# Minibinder replacements against a Bacillota DUF2383 protein

A glycine flanked by methionines on neighbouring helical turns was the most distinctive residue of the binding site on this target, a DUF2383 domain-containing protein from Bacillota. A 63-residue minibinder was modelled with two helices against this surface. All structures and outcomes came from computation, with nothing measured.

Target sequence: MKIYREIVRNTAMGAQSVDNIIGYIDCEKMKNLVLSQKETMEEFYQKAKSELSEKELEDAQTNPVQRMMLKAGVKMNAGINSSCSHLASMLIDGYNMGIESVQKCINELNRDGVDVPDLAKDLMKVYDKNIKALRAYL

Starting binder: SLEEEAARILQEETRTADYAWKRALRIAQQPGATEEEYRELTRLMIEVGELSSRLEAVRERMQ

Backbone model:
Amino acid sequence: MKIYREIVRNTAMGAQSVDNIIGYIDCEKMKNLVLSQKETMEEFYQKAKSELSEKELEDAQTNPVQRMMLKAGVKMNAGINSSCSHLASMLIDGYNMGIESVQKCINELNRDGVDVPDLAKDLMKVYDKNIKALRAYL
Amino acid sequence: SLEEEAARILQEETRTADYAWKRALRIAQQPGATEEEYRELTRLMIEVGELSSRLEAVRERMQ
């Protein structure tokens, strides 16, 4: 249950981050990669959402102030340096922070003797794959 | 020199903006953030804006 709320929050934030940064990306191949990565995160979002009640889903949402501040932070950082190398670095950092958050939930499940859902394991593999693909643009 | 001053300001602005953005990411990962967390993030964003203004002023003097 907590793990599915974490996946919903994490993938929604990831998709929003792509939306915020995509307009700065001049490299066509990198733009296509990042749009594909967003699509994959949206698929994980929908799968995790299906495991939640309406109340649980509402509680998992990032509030508008958090979304606004994240957008402002991306715009400010990417606006100062919009090289594809810097943008790739920002995305990689975001994926690493997402991995940290999901892994903390996985560790809690392991301590409680609760099986880790395949969806969570698959998301971690996808995040690793996304990071590896972005390294070409550093 | 003015060029050296501009470079130092840009470097500081870049570092501060990166830090502010990472703070925004950490805050967004939480269900909610404390008033202190929002205040600190706002302060960082204001600092970046001030550095941007200083950089612009130095660059105008370089012309």

Each mutant carried replacements in the binder and was compared with the baseline, the best design up to that point.

Mutant 1. A24G made the modelled interaction much weaker. A24, in the first helix, had rested against target L70, and the mutant could not be placed reliably. Losing the methyl group probably cost both nonpolar contact and helix stability.

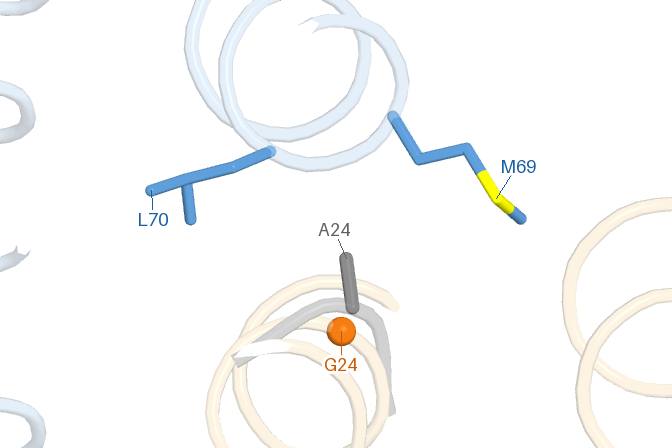
A24G beside target M69 and L70, with the old side chain gray, the new one orange and target residues blue. Throughout, dashed lines are the polar contacts of just the one model drawn; only those that persist from model to model count as bonds in the text.

Mutant 2. With I27H, predicted affinity fell sharply, and no dependable complex emerged. I27, late in the first helix, had hydrogen-bonded to target Q66 through its backbone. Histidine could offer the same bond, so that contact did not explain the result.

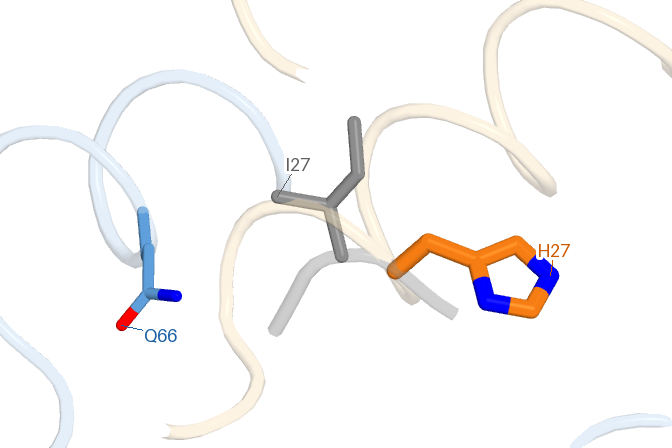
I27H near target Q66, with the mutant laid onto the baseline pose.

Mutant 3. L10M left predicted affinity about level. L10, in the first helix, had only grazed target I80, and methionine found no lasting partner. This nonpolar swap apparently lay too near the interface's edge to matter.

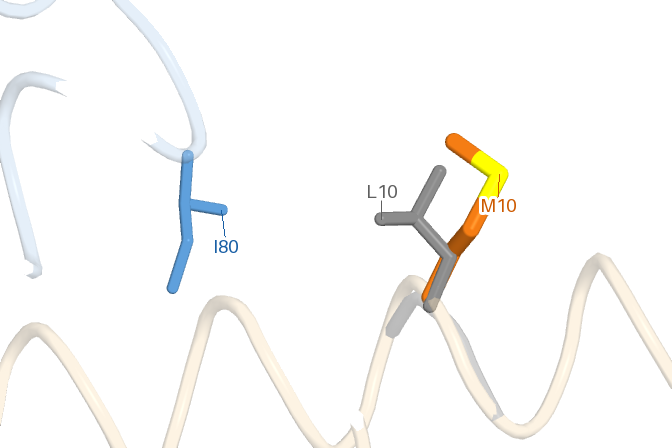
L10M and target I80.

Mutant 4. A17I, A28Y, Q29N and P31V together had a strongly negative predicted effect, leaving the binding mode uncertain. A17 had touched target M76 and N77, A28 had touched target M13, and P31 had been marginal. Q29 had hydrogen-bonded to target S101 and the M97 backbone. Crowding or asparagine's shorter reach could have contributed, but no single cause was isolated.

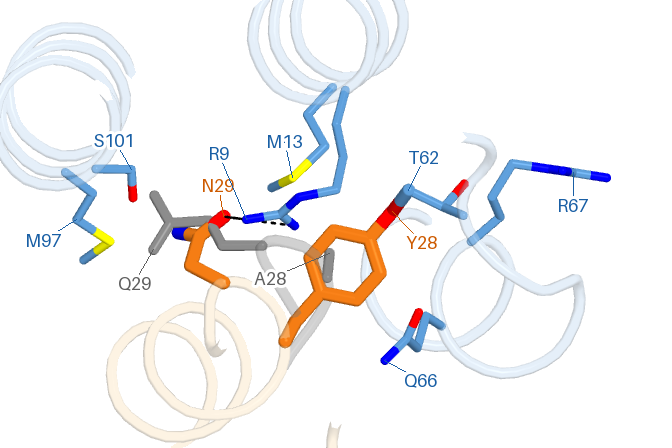
A28Y and Q29N among target residues including R9, M13, M97 and S101.

Mutant 5. Predicted affinity dropped steeply with A17L, and the model settled on no reliable arrangement. Alanine had fitted against target M76 and N77. Leucine kept the nonpolar character but added bulk, suggesting that space here was tight.

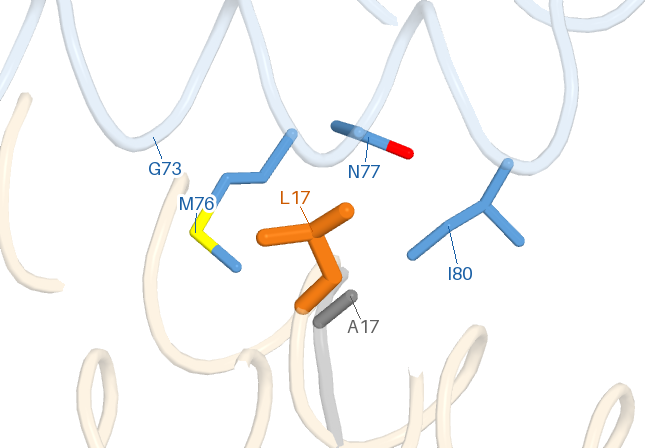
A17L with target G73, M76, N77 and I80.

Mutant 6. The predicted effect of M45F was roughly neutral. In the second helix, M45 had contacted target A72 and M76, and the ring also covered M69 and G73. Binder A24 lost target L70, however, which may have offset the broader coverage.

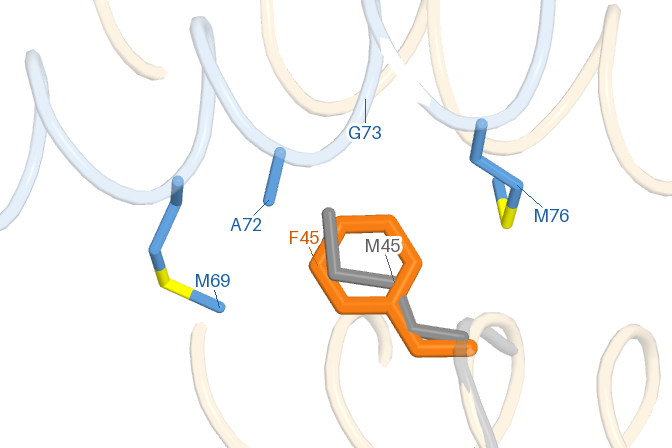
M45F with target M69, A72, G73 and M76.

Mutant 7. Y38S greatly weakened the modelled interaction. The tyrosine, in the second helix, had lain across target V65, Q66 and M69, whereas serine only brushed M69. Binder K22 also lost its salt bridge to target D93. New hydrogen bonds elsewhere apparently could not compensate for the missing ring.

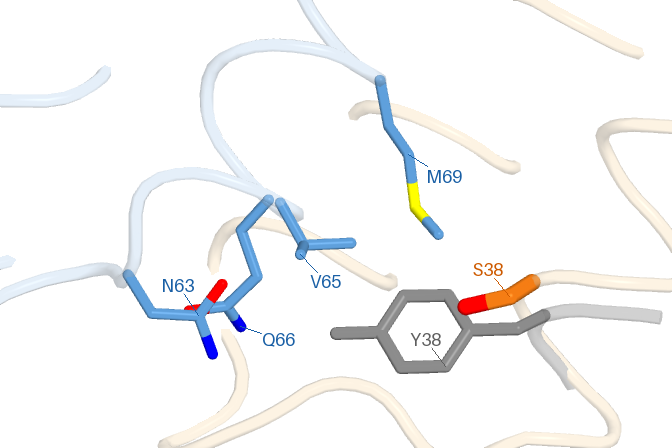
Y38S with target N63, V65, Q66 and M69.

Mutant 8. Combining A20E, R26K, A28L and Y38S lowered predicted affinity severely and gave no trustworthy complex. A20 had been at the fringe of target M76, A28 against target M13, and R26 salt-bridged to target E100. Y38S had been damaging alone, so the others could not be judged.

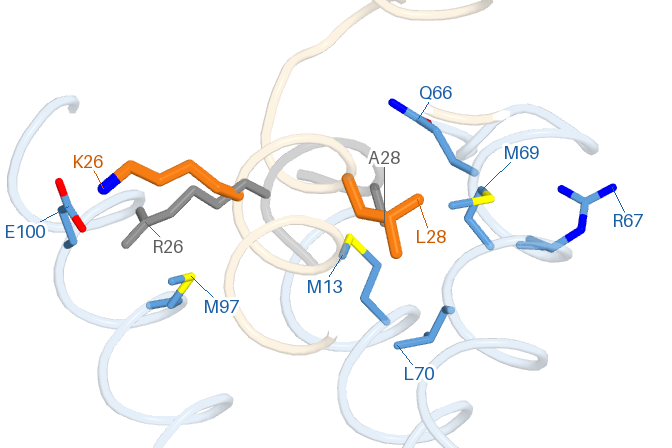
A28L and R26K among target residues including M13, L70, M97 and E100.

Mutant 9. Y38K had a negative predicted effect. Lysine kept the contact with target M69 but gave up V65 and Q66, and binder Q30 lost its backbone bond to target R9. The long aliphatic stem probably replaced part of the ring's surface, consistent with a smaller loss than for serine.

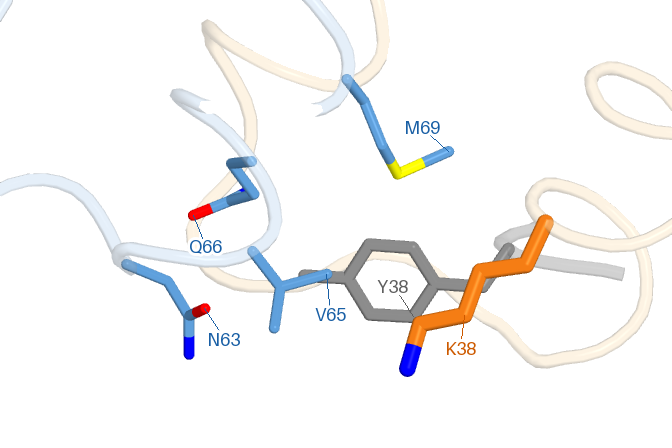
Y38K with target N63, V65, Q66 and M69.

Mutant 10. Under E13I, A17Y, K22R and A28R, the modelled interaction became far weaker, with no well-defined placement. E13 had touched target I80, and K22 had paired with target D93. Both alanines had sat directly against the target. Given mutant 5, bulk at binder position 17 was a plausible cause, though not an isolated one.

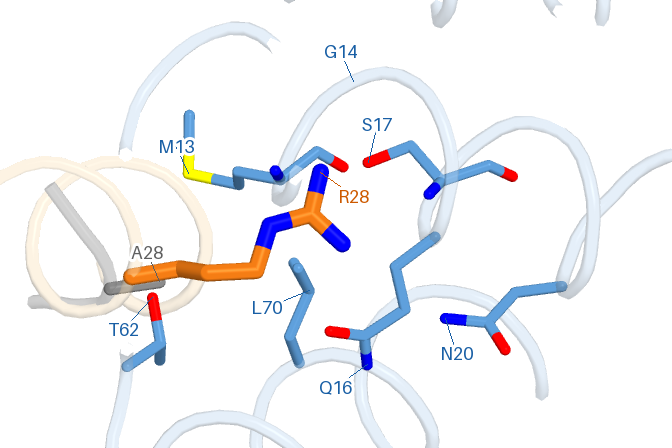
A28R near target residues including M13, T62 and L70, with the mutant laid onto the baseline pose.

Mutant 11. I27Y made little difference to predicted affinity. Tyrosine kept the backbone bond to target Q66 and added packing against V65, Q66 and M69. Binder Y38 lost target Q66, and A17 and A24 also lost contacts, suggesting a trade. Ring size alone therefore seemed not to explain the histidine result.

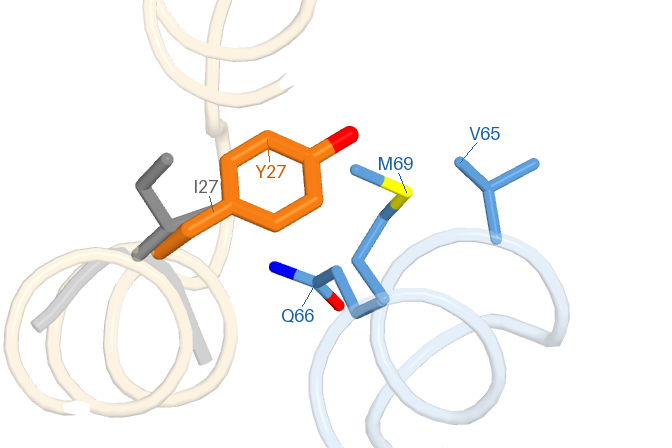
I27Y with target V65, Q66 and M69.

Mutant 12. The predicted effect of A20L, A28S, P31G and Y38F was strongly negative, and the complex could not be modelled with confidence. A20 and P31 had made only glancing contacts, while A28 and Y38 had sat against the target. Added polarity at 28, a looser loop or the missing tyrosine hydroxyl might each have mattered.

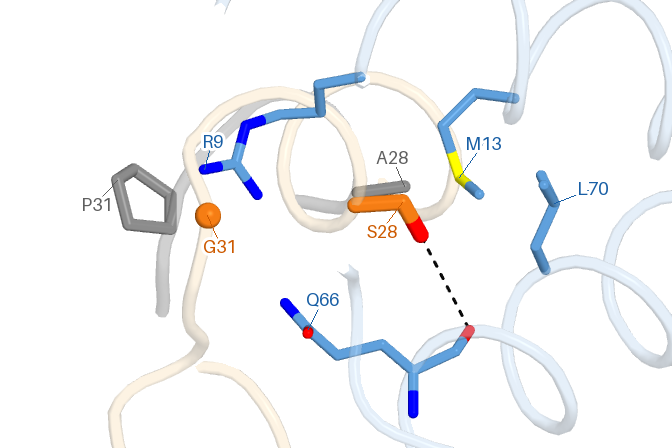
A28S and P31G with target R9, M13, Q66 and L70.

Mutant 13. E13M raised predicted affinity and became the baseline. Both side chains at this first-helix position contacted target I80, but nonpolar methionine presumably suited isoleucine better than a carboxylate did. Binder W21 also traded its contact with target N77 for L70 and a hydrogen bond to the M90 backbone.

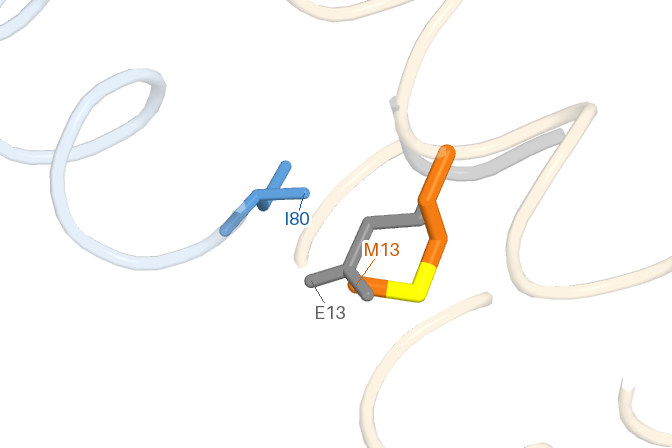
E13M beside target I80.

Mutant 14. With W21F, M45F, I46T and S53A, the modelled interaction got stronger, and all four were carried forward. F21, in the first helix, kept target G73, V74 and M90 and regained N77, while giving up L70, D93 and tryptophan's hydrogen bond. F45 extended onto target G73, where the absent side chain plausibly left room for both rings. Positions 46 and 53 had no persistent target contact before or after. M45F had been neutral in the starting design, and no replacement could be credited individually.

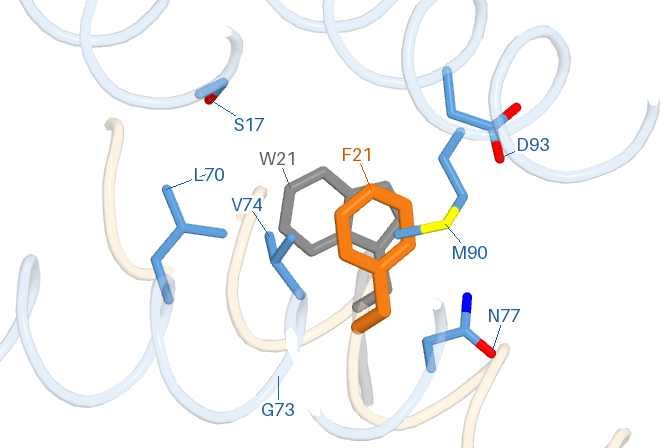
W21F among target residues including G73, V74, N77 and M90.

Mutant 15. T14K had a positive predicted effect and joined the baseline. Threonine, in the first helix, had scarcely reached target N77 and I80, whereas lysine lay against I80 and N81. Binder D18 gained hydrogen bonds to target N77 and H86 and no longer sat near the like-charged D93. Longer reach and this more favorable polar arrangement probably both helped.

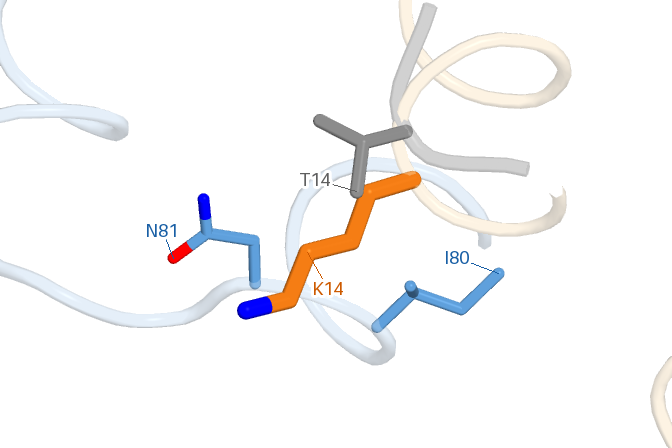
T14K with target I80 and N81.

Mutant 16. Predicted affinity fell with A20V, K22Q, G32A and L41F. V20 gained packing against target M76, Q22 hydrogen-bonded to target D93, A32 stayed peripheral, and F41 kept leucine's contact with target M69. However, binder A28, Y38 and F45 lost target L70, Q66 and M69, respectively. The added bulk may have disturbed the fit.

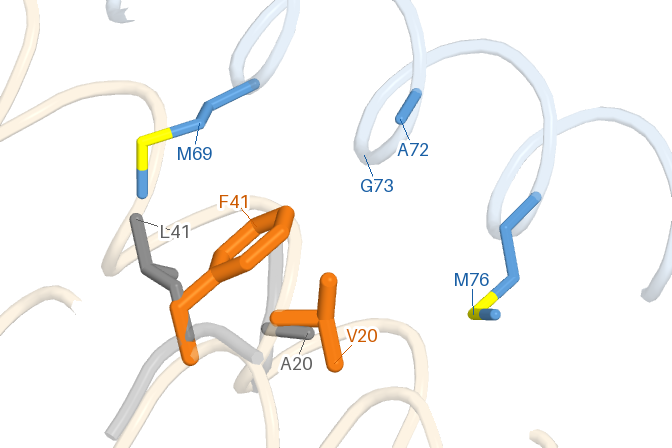
L41F and A20V with target M69, A72, G73 and M76.

Mutant 17. K14R left the modelled interaction essentially unchanged, so lysine stayed. Arginine met target I80 and N81 just as lysine had, suggesting that either long, positively charged side chain served.

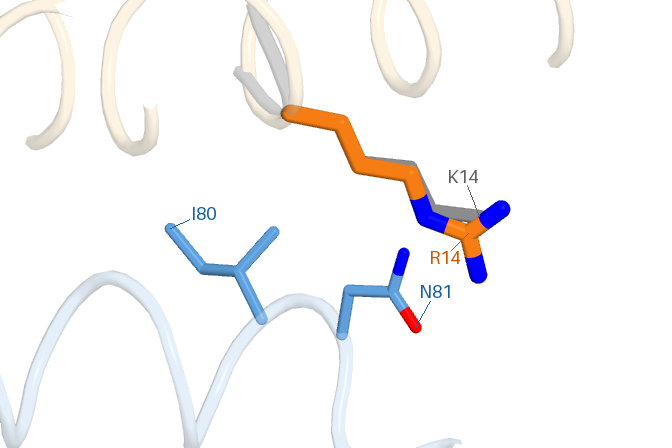
K14R with target I80 and N81.

Mutant 18. F21L, A24F, Q30L and G32T brought a large fall in predicted affinity, with no credible docking arrangement. F21 had covered target G73, V74, N77 and M90, and A24 had met L70. In the loop, Q30 had bonded to target Q66 through its backbone, while G32 had been marginal. Removing a central ring or crowding position 24 could have been responsible.

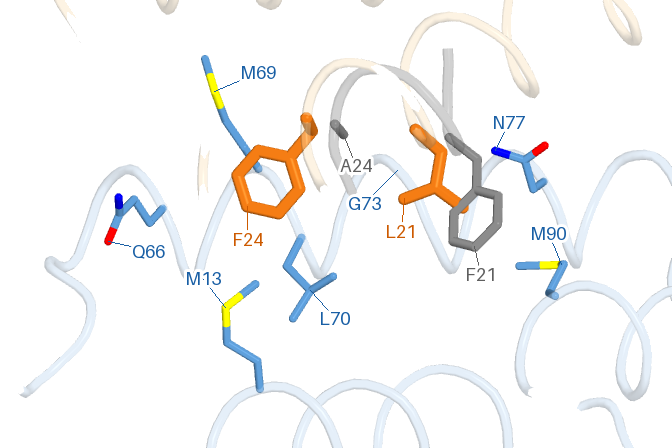
F21L and A24F among target residues including L70, G73, N77 and M90.

Mutant 15 was the best design overall, carrying E13M, T14K, W21F, M45F, I46T and S53A. Its predicted affinity was far above that of the start, and its interface was modelled confidently.

Final binder: SLEEEAARILQEMKRTADYAFKRALRIAQQPGATEEEYRELTRLFTEVGELSARLEAVRERMQ

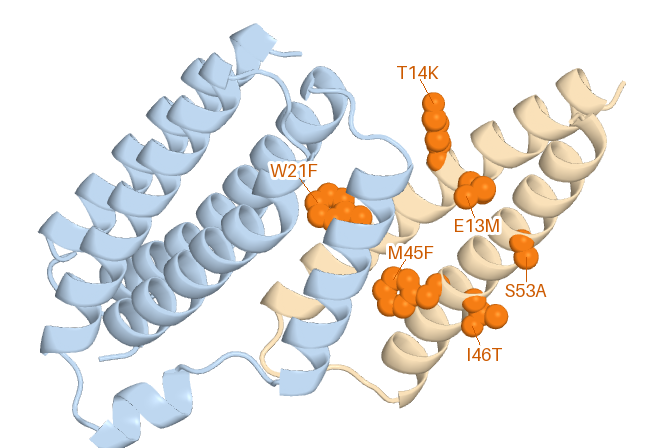
The final complex, with the target pale blue, the binder pale orange and side chains differing from the start as orange spheres.

The predictions favored close nonpolar packing around target G73, with phenylalanines at binder positions 21 and 45, although neither was shown to help alone. Binder Y38 covered target V65 and Q66, while L25, L41 and V48 met target L70, M69 and M76, respectively. Beside target I80, the models preferred methionine at binder position 13 and lysine or arginine at 14. Polar contacts completed the interface: binder D18 with target N77 and H86, binder R26 with target E100, binder Q29 with target S101, and the binder backbone at 27–30 with target R9 and Q66.

The predictions also favored keeping alanine at binder positions 17 and 24. They argued against bulk at 17, glycine at 24, histidine at 27, and serine or lysine at 38. Every replacement of binder A28 came in a much weaker predicted mutant, but always alongside other changes, so alanine there was only the cautious choice.